The target was ParE, the plasmid stabilization system protein from Flavobacterium, and the binder was a nanobody numbered sequentially along its chain.

Target sequence: MRKLVLTTLARENLKDVFEFIEAEFGVNSRVKFANKVSKSLNLIVKNPELFPKSELNIRIHKCVITKQSTLYYTYTIKEIKVLSVFDTRQNPSKIKKFI
Starting nanobody: QVQLQESGGGLVQAGGSLRLSCAASGRISPDYNMAWFRQTPGKEREFVAAIFMLIGLTLYADSVKGRLTISRGNAKNTVSLQMNVLKPDDTAVYYCAASERLTRSEVEYWGQGTQVTVSS

A model of the two together, with the target as the first chain:
């Protein structure tokens, strides 16, 4: 079973999205979003080829979590690395490149 | 069949601390997450804290942020709730929960609860 790791950027991205959703839509919406993130990550761990490759880099996969949120990851034989999470509702100036 | 067992409840003076633990027995799906809820008589169970077991992501209710800390325990399928700077308003029965989805209505497994009482 591959080890799942998040980069510093990915952890900060998720934290920022959780804080935004809680502030705008409340705790219940934050929990619902967290459930969707957890489900997506479990699917990636089971089969990292499940989601399509990114247009920018054929070694990076793109997992759409919701209409507003997309998770980018790569993987090797030993690990899955979550590189970034992008959410269209956030200020674009706060979102860093996933590479 | 999964059973959740809470421990560590008790009586404590305001400002004090307690550490709750929850251990799961039986076979739980590796996709599950764990949480703590609490309940006072006549009210619905309210969310306290959750941990998404795969990534260690934690979430907290606003009323407990900075005072309570959920973490994975040392043993498999174990979580802890470190409770600091306790207030009389924290008095409740605390329930451990396990489920793929942690919305209260979607919780699959509940513990039997442990009483926490905070005196003035």
């Amino acid at each position: 079973m591959r080890k799942l790791v998040l980069t510093t950027l990915a952890r900060e991205n998720l934290k920022d999205v959780f804080e935004f959703i809680e502030a705008e839509f409340g705790v219940n919406s934050r929990v619902k979003f967290a459930n969707k993130v957890s489900k997506s990550l479990n699917l990636i761990v089971k089969n990292p080829e499940l989601f399509p490759k990114s247009e920018l880099n054929i070694r990076i996969h793109k997992c759409v979590i919701t209409k507003q949120s997309t998770l980018y990851y790569t993987y090797t034989i030993k690990e899955i690395k979550v590189l970034s999470v992008f959410d269209t509702r956030q200020n674009p100036s706060k979102i860093k490149k996933f590479i | 069949q999964v059973q959740l067992q809470e421990s560590g409840g008790g009586l404590v003076q305001a400002g004090g601390s307690l550490r709750l633990s929850c251990a799961a027995s039986g076979r739980i799906s590796p996709d599950y997450n764990m949480a703590w809820f609490r309940q006072t008589p006549g009210k619905e169970r309210e969310f306290v804290a959750a941990i998404f077991m795969l990534i260690g992501l934690t979430l907290y209710a606003d009323s407990v942020k900075g005072r309570l800390t959920i973490s994975r325990g040392n043993a498999k399928n174990t979580v802890s709730l470190q409770m600091n700077v306790l207030k009389p308003d924290d008095t409740a029965v605390y329930y451990c929960a396990a489920s793929e989805r942690l919305t209260r209505s979607e919780v699959e497994y509940w513990g039997q609860g442990t009483q926490v009482t905070v005196s003035s």

Every structure and every outcome described here was computed, so a change in binding is a prediction and not a measurement.

The first mutant carried D31T, in CDR1, and was a poorer predicted binder than the starting design, so the template stayed as it was. In the template, the binder's D31 rested against the target's N42 and formed a salt bridge with the target's K46. The model could not place T31 with confidence, so its own contacts are unknown. Threonine is neutral, and the likely cost was the loss of the negative charge that had faced K46.

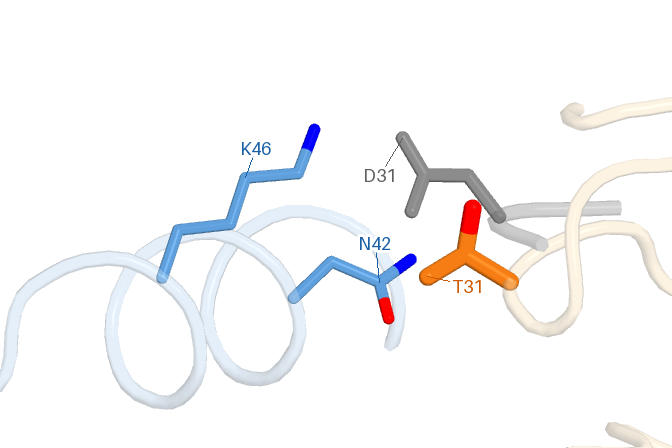
D31T laid onto the earlier design's pose, with the old side chain in gray, the new one in orange and the target's N42 and K46 in blue. The close-ups each come from a single predicted structure, whose polar contacts are dashed; some don't hold up in repeat predictions, and the text doesn't count them.

The next mutant changed CDR2 with L54R, and the model scored it above the template. In the starting design, the binder's L54 sat in a largely greasy patch made by the target's L4, L41 and V45, with N42 alongside. R54 gave up some of that packing but stayed against V45 and added a hydrogen bond to N42. Nearby, the backbones of the binder's D31 and I55 gained hydrogen bonds to the target's N42 and R11, and the binder's F52 now touched V37. Arginine probably suited this mixed surface because its long chain can lie on a hydrophobic residue while its charged end bonds to a polar one. L54R was carried forward.

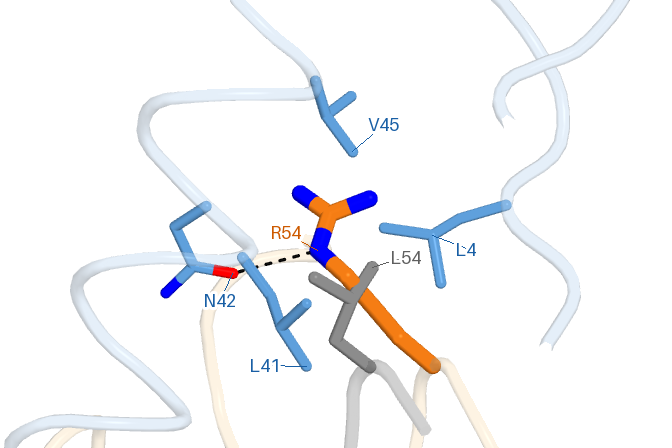
L54R beside the target's L4, L41, N42 and V45.

R101K, in CDR3, came next and left predicted binding about where it was. The binder's R101 had packed against the target's N35, and K101 did the same. Both side chains are long and positively charged, which may be why the model hardly distinguished them. The template kept R101.

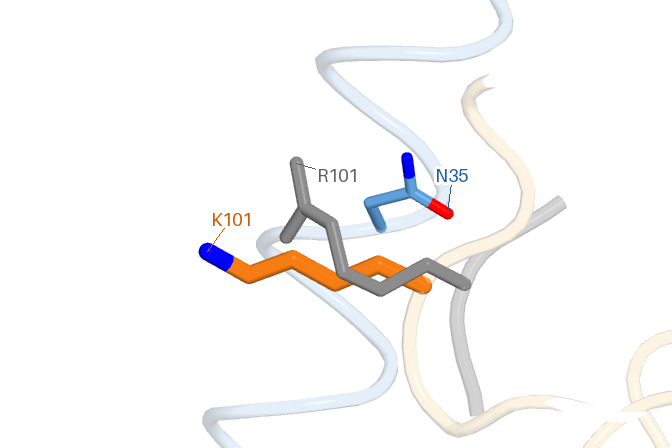
R101K beside the target's N35.

The following mutant returned to CDR1 with D31Y, and it was far less likely to bind, by the model. By this point the template's D31 held N42 in two ways, through side-chain packing and a backbone hydrogen bond, and still formed its salt bridge with K46. No reliable placement was obtained for Y31. Tyrosine, like threonine, carries no negative charge to pair with K46, and that shared lack is the simplest explanation for both results at this position. D31 was retained.

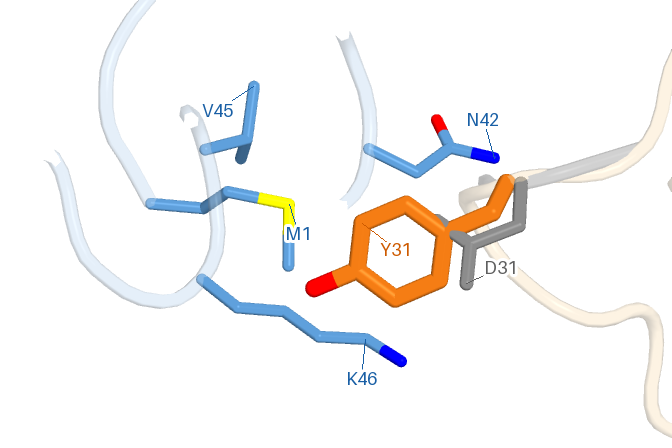
D31Y near the target's M1, N42, V45 and K46.

L59R, near the end of CDR2, was predicted to diminish binding by a large margin. The template's L59 lay against the target's F18 and R30, offering a greasy surface to the ring of one and the carbon chain of the other. The arginine that replaced it had no trustworthy modelled position. It would have brought a positive charge close to R30, which is also positive, so repulsion is a reasonable inference. The template went forward with L59.

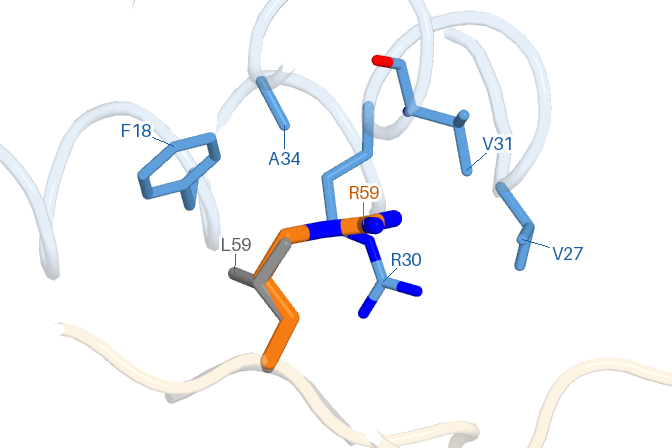
L59R laid onto the earlier design's pose, near the target's F18, V27, R30, V31 and A34.

Another CDR2 mutant, L57H, also scored far below the template. Here the binder's leucine had packed on the target's L14 and F18, two hydrophobic residues on a helix. The model gave no dependable location for H57. Histidine is more polar than leucine, so it was probably a weaker partner for that greasy pair. The change was dropped.

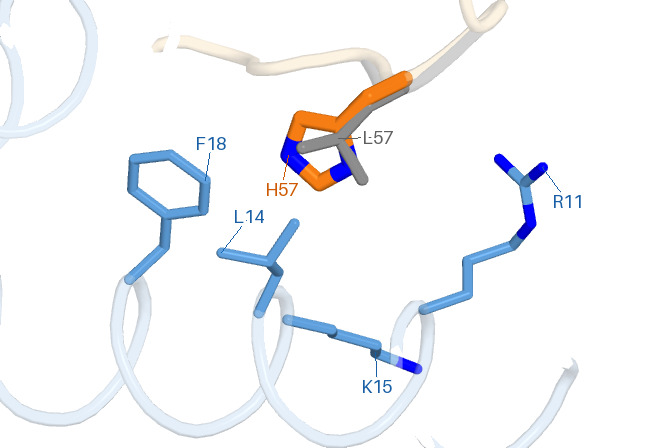
L57H laid onto the earlier design's pose, near the target's R11, L14, K15 and F18.

Position 54 was then tested again with R54Y, which proved a far poorer predicted binder. The arginine it replaced had combined a hydrogen bond to the target's N42 with packing on V45. Where Y54 would settle remained uncertain. Tyrosine can also pair a greasy surface with a hydrogen bond, so polarity alone does not account for the drop; the lack of arginine's long, flexible, charged chain may. R54 stayed in the template.

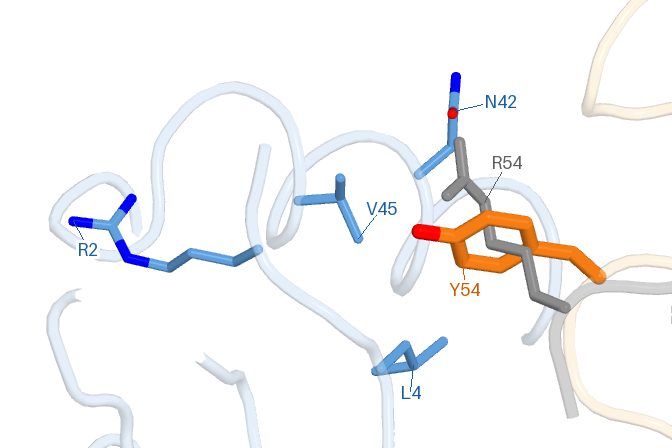
R54Y near the target's R2, L4, N42 and V45.

Three CDR2 changes were made together in the next mutant, R54L, L57D and L59W, and predicted binding fell by a large margin. The change at 54 removed the arginine that bonded to the target's N42 and restored the original leucine. The change at 57 set an acid where leucine had packed on L14 and F18, and the one at 59 put a large aromatic ring where leucine had met F18 and R30. None of the three new side chains was confidently placed. A charged aspartate is plainly a poor match for the hydrophobic L14 and F18, but the mutant cannot show how much of the loss belonged to any one change. All three were discarded.

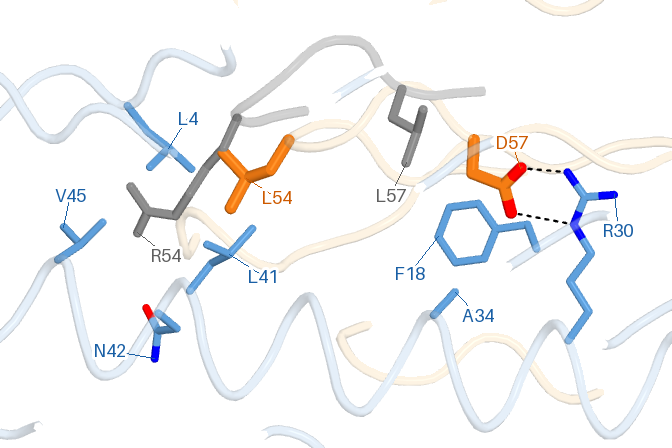
R54L and L57D near the target's L4, F18, R30, A34, L41, N42 and V45.

L102I, in CDR3, moved a single methyl branch within a hydrophobic side chain, and the model rated the mutant above the template. The recorded contact at this position did not change: the binder's backbone at 102 formed a hydrogen bond to the target's N35 before and after. Elsewhere, the binder's F47 came to rest on V31, while F52 lost its contact with V37 and L57 its contact with L14. These small exchanges do not clearly explain the gain. I102 became part of the template.

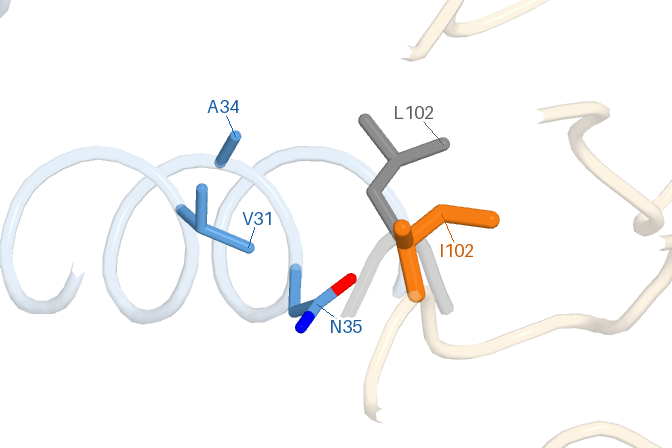
L102I near the target's V31, A34 and N35.

The next mutant combined F52V and L57G in CDR2 with E100L in CDR3, and it was much less likely to bind, by the model. The template's F52 had spread over the target's A34, N35 and S38, its L57 had packed on F18, and its E100 had come only marginally near N35, S38 and N42. The new side chains could not be positioned reliably. Valine is smaller than phenylalanine and glycine has no side chain to pack, so lost hydrophobic contact is a fair inference, though the three effects cannot be separated. The template was left unchanged.

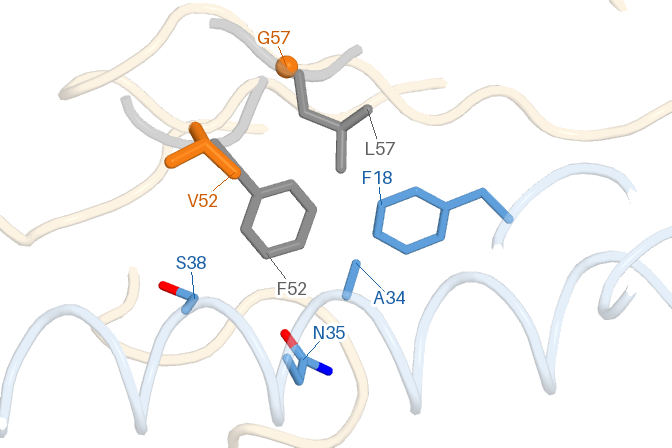
F52V and L57G laid onto the earlier design's pose, near the target's F18, A34, N35 and S38.

With I102W, the model was asked for a much larger side chain in CDR3, and it placed the mutant far below the template. I102 had been recorded only through its backbone hydrogen bond to the target's N35. Any side chain could in principle leave that bond available, so the result suggests that the side chain's size matters too. Tryptophan was perhaps too bulky for the space, but its pose was too uncertain to confirm this. Isoleucine was kept.

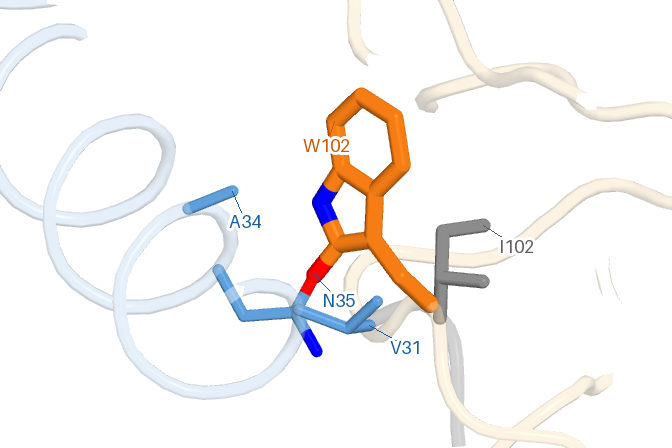
I102W near the target's V31, A34 and N35.

I102D, at the same position, was likewise predicted to diminish binding severely. The template again offered a backbone hydrogen bond to the target's N35, and again the new residue lacked a dependable pose. Aspartate is not bulky like tryptophan, but it exchanges a greasy side chain for a charged one, and this loss of hydrophobic character may have been the problem. I102 remained.

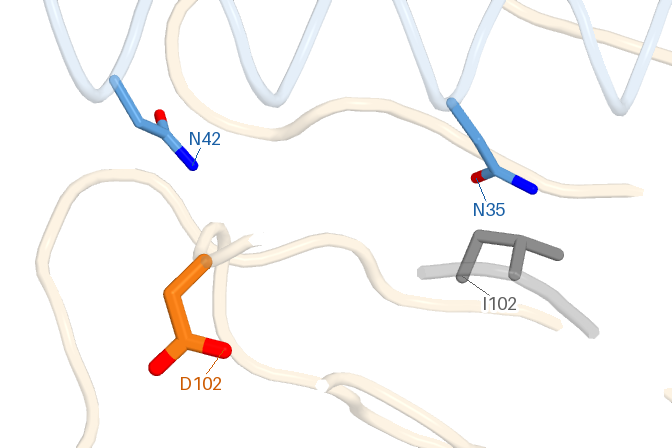
I102D laid onto the earlier design's pose, near the target's N35 and N42.

E108D, late in CDR3, shortened an acidic side chain by one carbon, and the mutant was a better predicted binder than the template. Neither the glutamate nor the aspartate had a lasting contact with the target. The changes recorded elsewhere were both losses: the binder's I55 no longer packed on L41, and its T103 no longer formed a hydrogen bond to N35. The contacts therefore leave the improvement unexplained. D108 was carried forward.

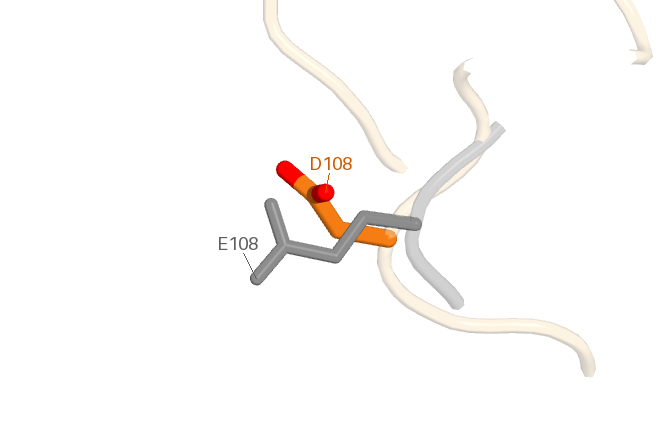
E108D, with no target residue close enough to be drawn.

Another mutant joined P30D in CDR1 to S99A and R101V in CDR3, and together they were predicted to boost binding. P30 had made no steady contact, whereas D30 came just within reach of the target's N42. Position 99 touched nothing either way. At 101, valine still packed on N35, as arginine had, so that contact did not need a charge. The binder's R54 also gained packing on L41, and its I55 gained packing on F18. This extra hydrophobic contact may have helped, but the gain belongs to the set and not to any single member. All three changes entered the template.

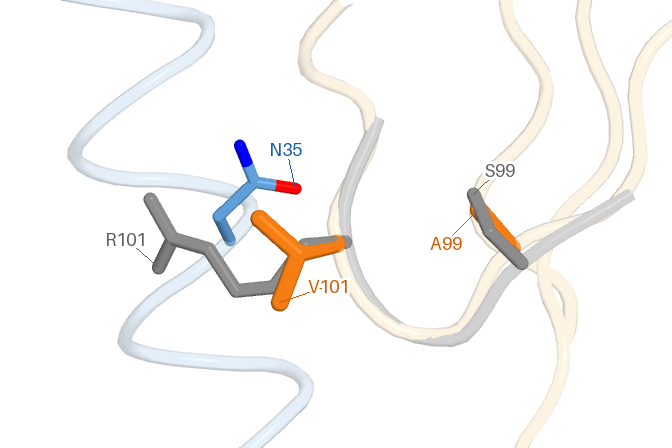
R101V and S99A near the target's N35.

I28L in CDR1, M53F in CDR2 and S105D in CDR3 were then introduced together, and the mutant scored above the template. None of the three positions had a steady contact with the target, before or after. The recorded differences lay at the binder's I55, which gained packing on A34 and S38 and lost it on L6. An indirect effect on that neighbor is possible, but the contacts do not establish one, nor do they show which change mattered. All three were kept.

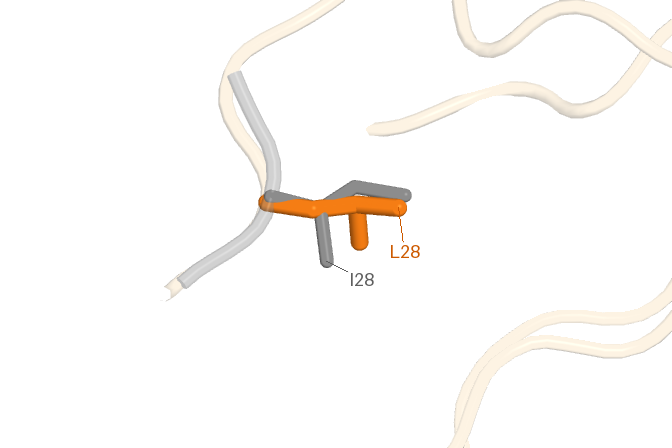
I28L, with no target residue close enough to be drawn.

R54S, A99G and T103S made up the next mutant, which was a far poorer predicted binder. The template's R54 had packed on the target's L41 and V45 and formed a hydrogen bond to N42; S54 only grazed L4, S38 and N42. A99 had no steady contact and neither did G99, while T103's slight touch on N35 disappeared with serine. The binder's F47 gained packing on V27, but I55 lost F18 and A34. Serine is too short to replace arginine's reach, a likely contributor to the fall, although the other two changes may have added to it. None was retained.

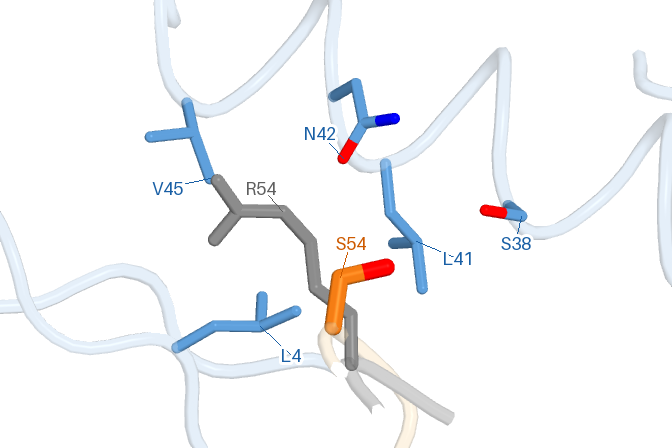
R54S near the target's L4, S38, L41, N42 and V45.

F52Y, in CDR2, added one hydroxyl group to an aromatic ring, and the model saw essentially no difference in binding. Y52 kept the packing of F52 on the target's A34, N35 and S38 and gained a hydrogen bond to N35. That bond may have been offset by the cost of taking the polar hydroxyl out of water. The template kept F52.

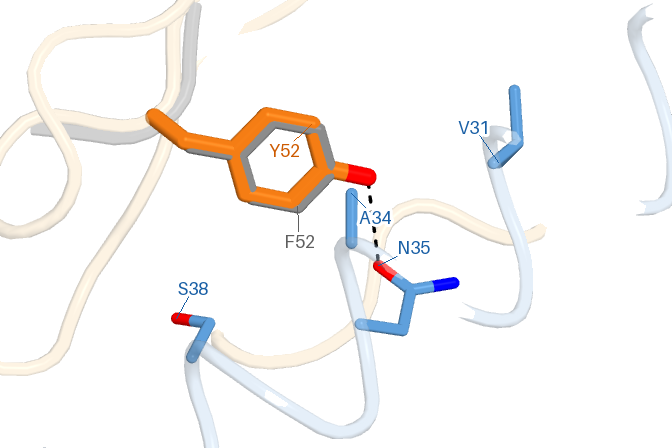
F52Y near the target's V31, A34, N35 and S38.

The overall best design was therefore the template that had taken in I28L, M53F and S105D. It also carried L54R, L102I, E108D, P30D, S99A and R101V, and it was a far better predicted binder than the starting nanobody.

Final nanobody: QVQLQESGGGLVQAGGSLRLSCAASGRLSDDYNMAWFRQTPGKEREFVAAIFFRIGLTLYADSVKGRLTISRGNAKNTVSLQMNVLKPDDTAVYYCAAAEVITRDEVDYWGQGTQVTVSS

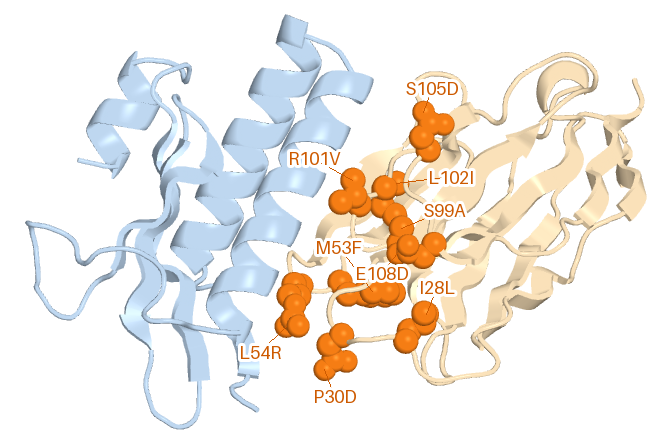
The whole final complex, with the target in pale blue, the binder in pale orange and the side chains that differ from the start shown as orange spheres.

Taken together, the predictions favor a binder that lays a hydrophobic CDR2 across the target's helices and fixes its edges with a few well-placed polar or charged groups. At position 31 they favor an acid, facing the target's K46 and N42; both neutral replacements scored lower. At 54 they favor arginine, which reaches L41, V45 and N42 together. Leucine was the weaker choice in the direct comparison, tyrosine did much worse, and serine failed in company with other changes.

Leucine is favored at 57, against F18, and at 59, against R30 and V31. Histidine at 57 and arginine at 59 each failed alone, so a more polar side chain at the first and a positive charge at the second are best avoided. Aspartate or glycine at 57 and tryptophan at 59 appeared only in losing combinations, which makes the evidence against them weaker. At 52, a large aromatic residue suits A34, N35 and S38, with phenylalanine and tyrosine about equal; valine looks doubtful, but was never tested alone.

In CDR3, position 102 favors a mid-sized hydrophobic residue, with isoleucine ahead of leucine and both tryptophan and aspartate far behind. Position 101 is more forgiving: lysine matched arginine, and valine kept the contact with N35 within a successful set. Aspartate at 108 helped by itself for no visible reason, whereas the benefits of the changes at 28, 30, 53, 99 and 105 remain shared within their groups. The binder's N33, which bonds to S38, I55, which packs on F18, A34, V37 and S38, and K65, which pairs with E22, also belong to the final predicted interface. None of them was varied, so keeping them is a sensible default and not a tested rule.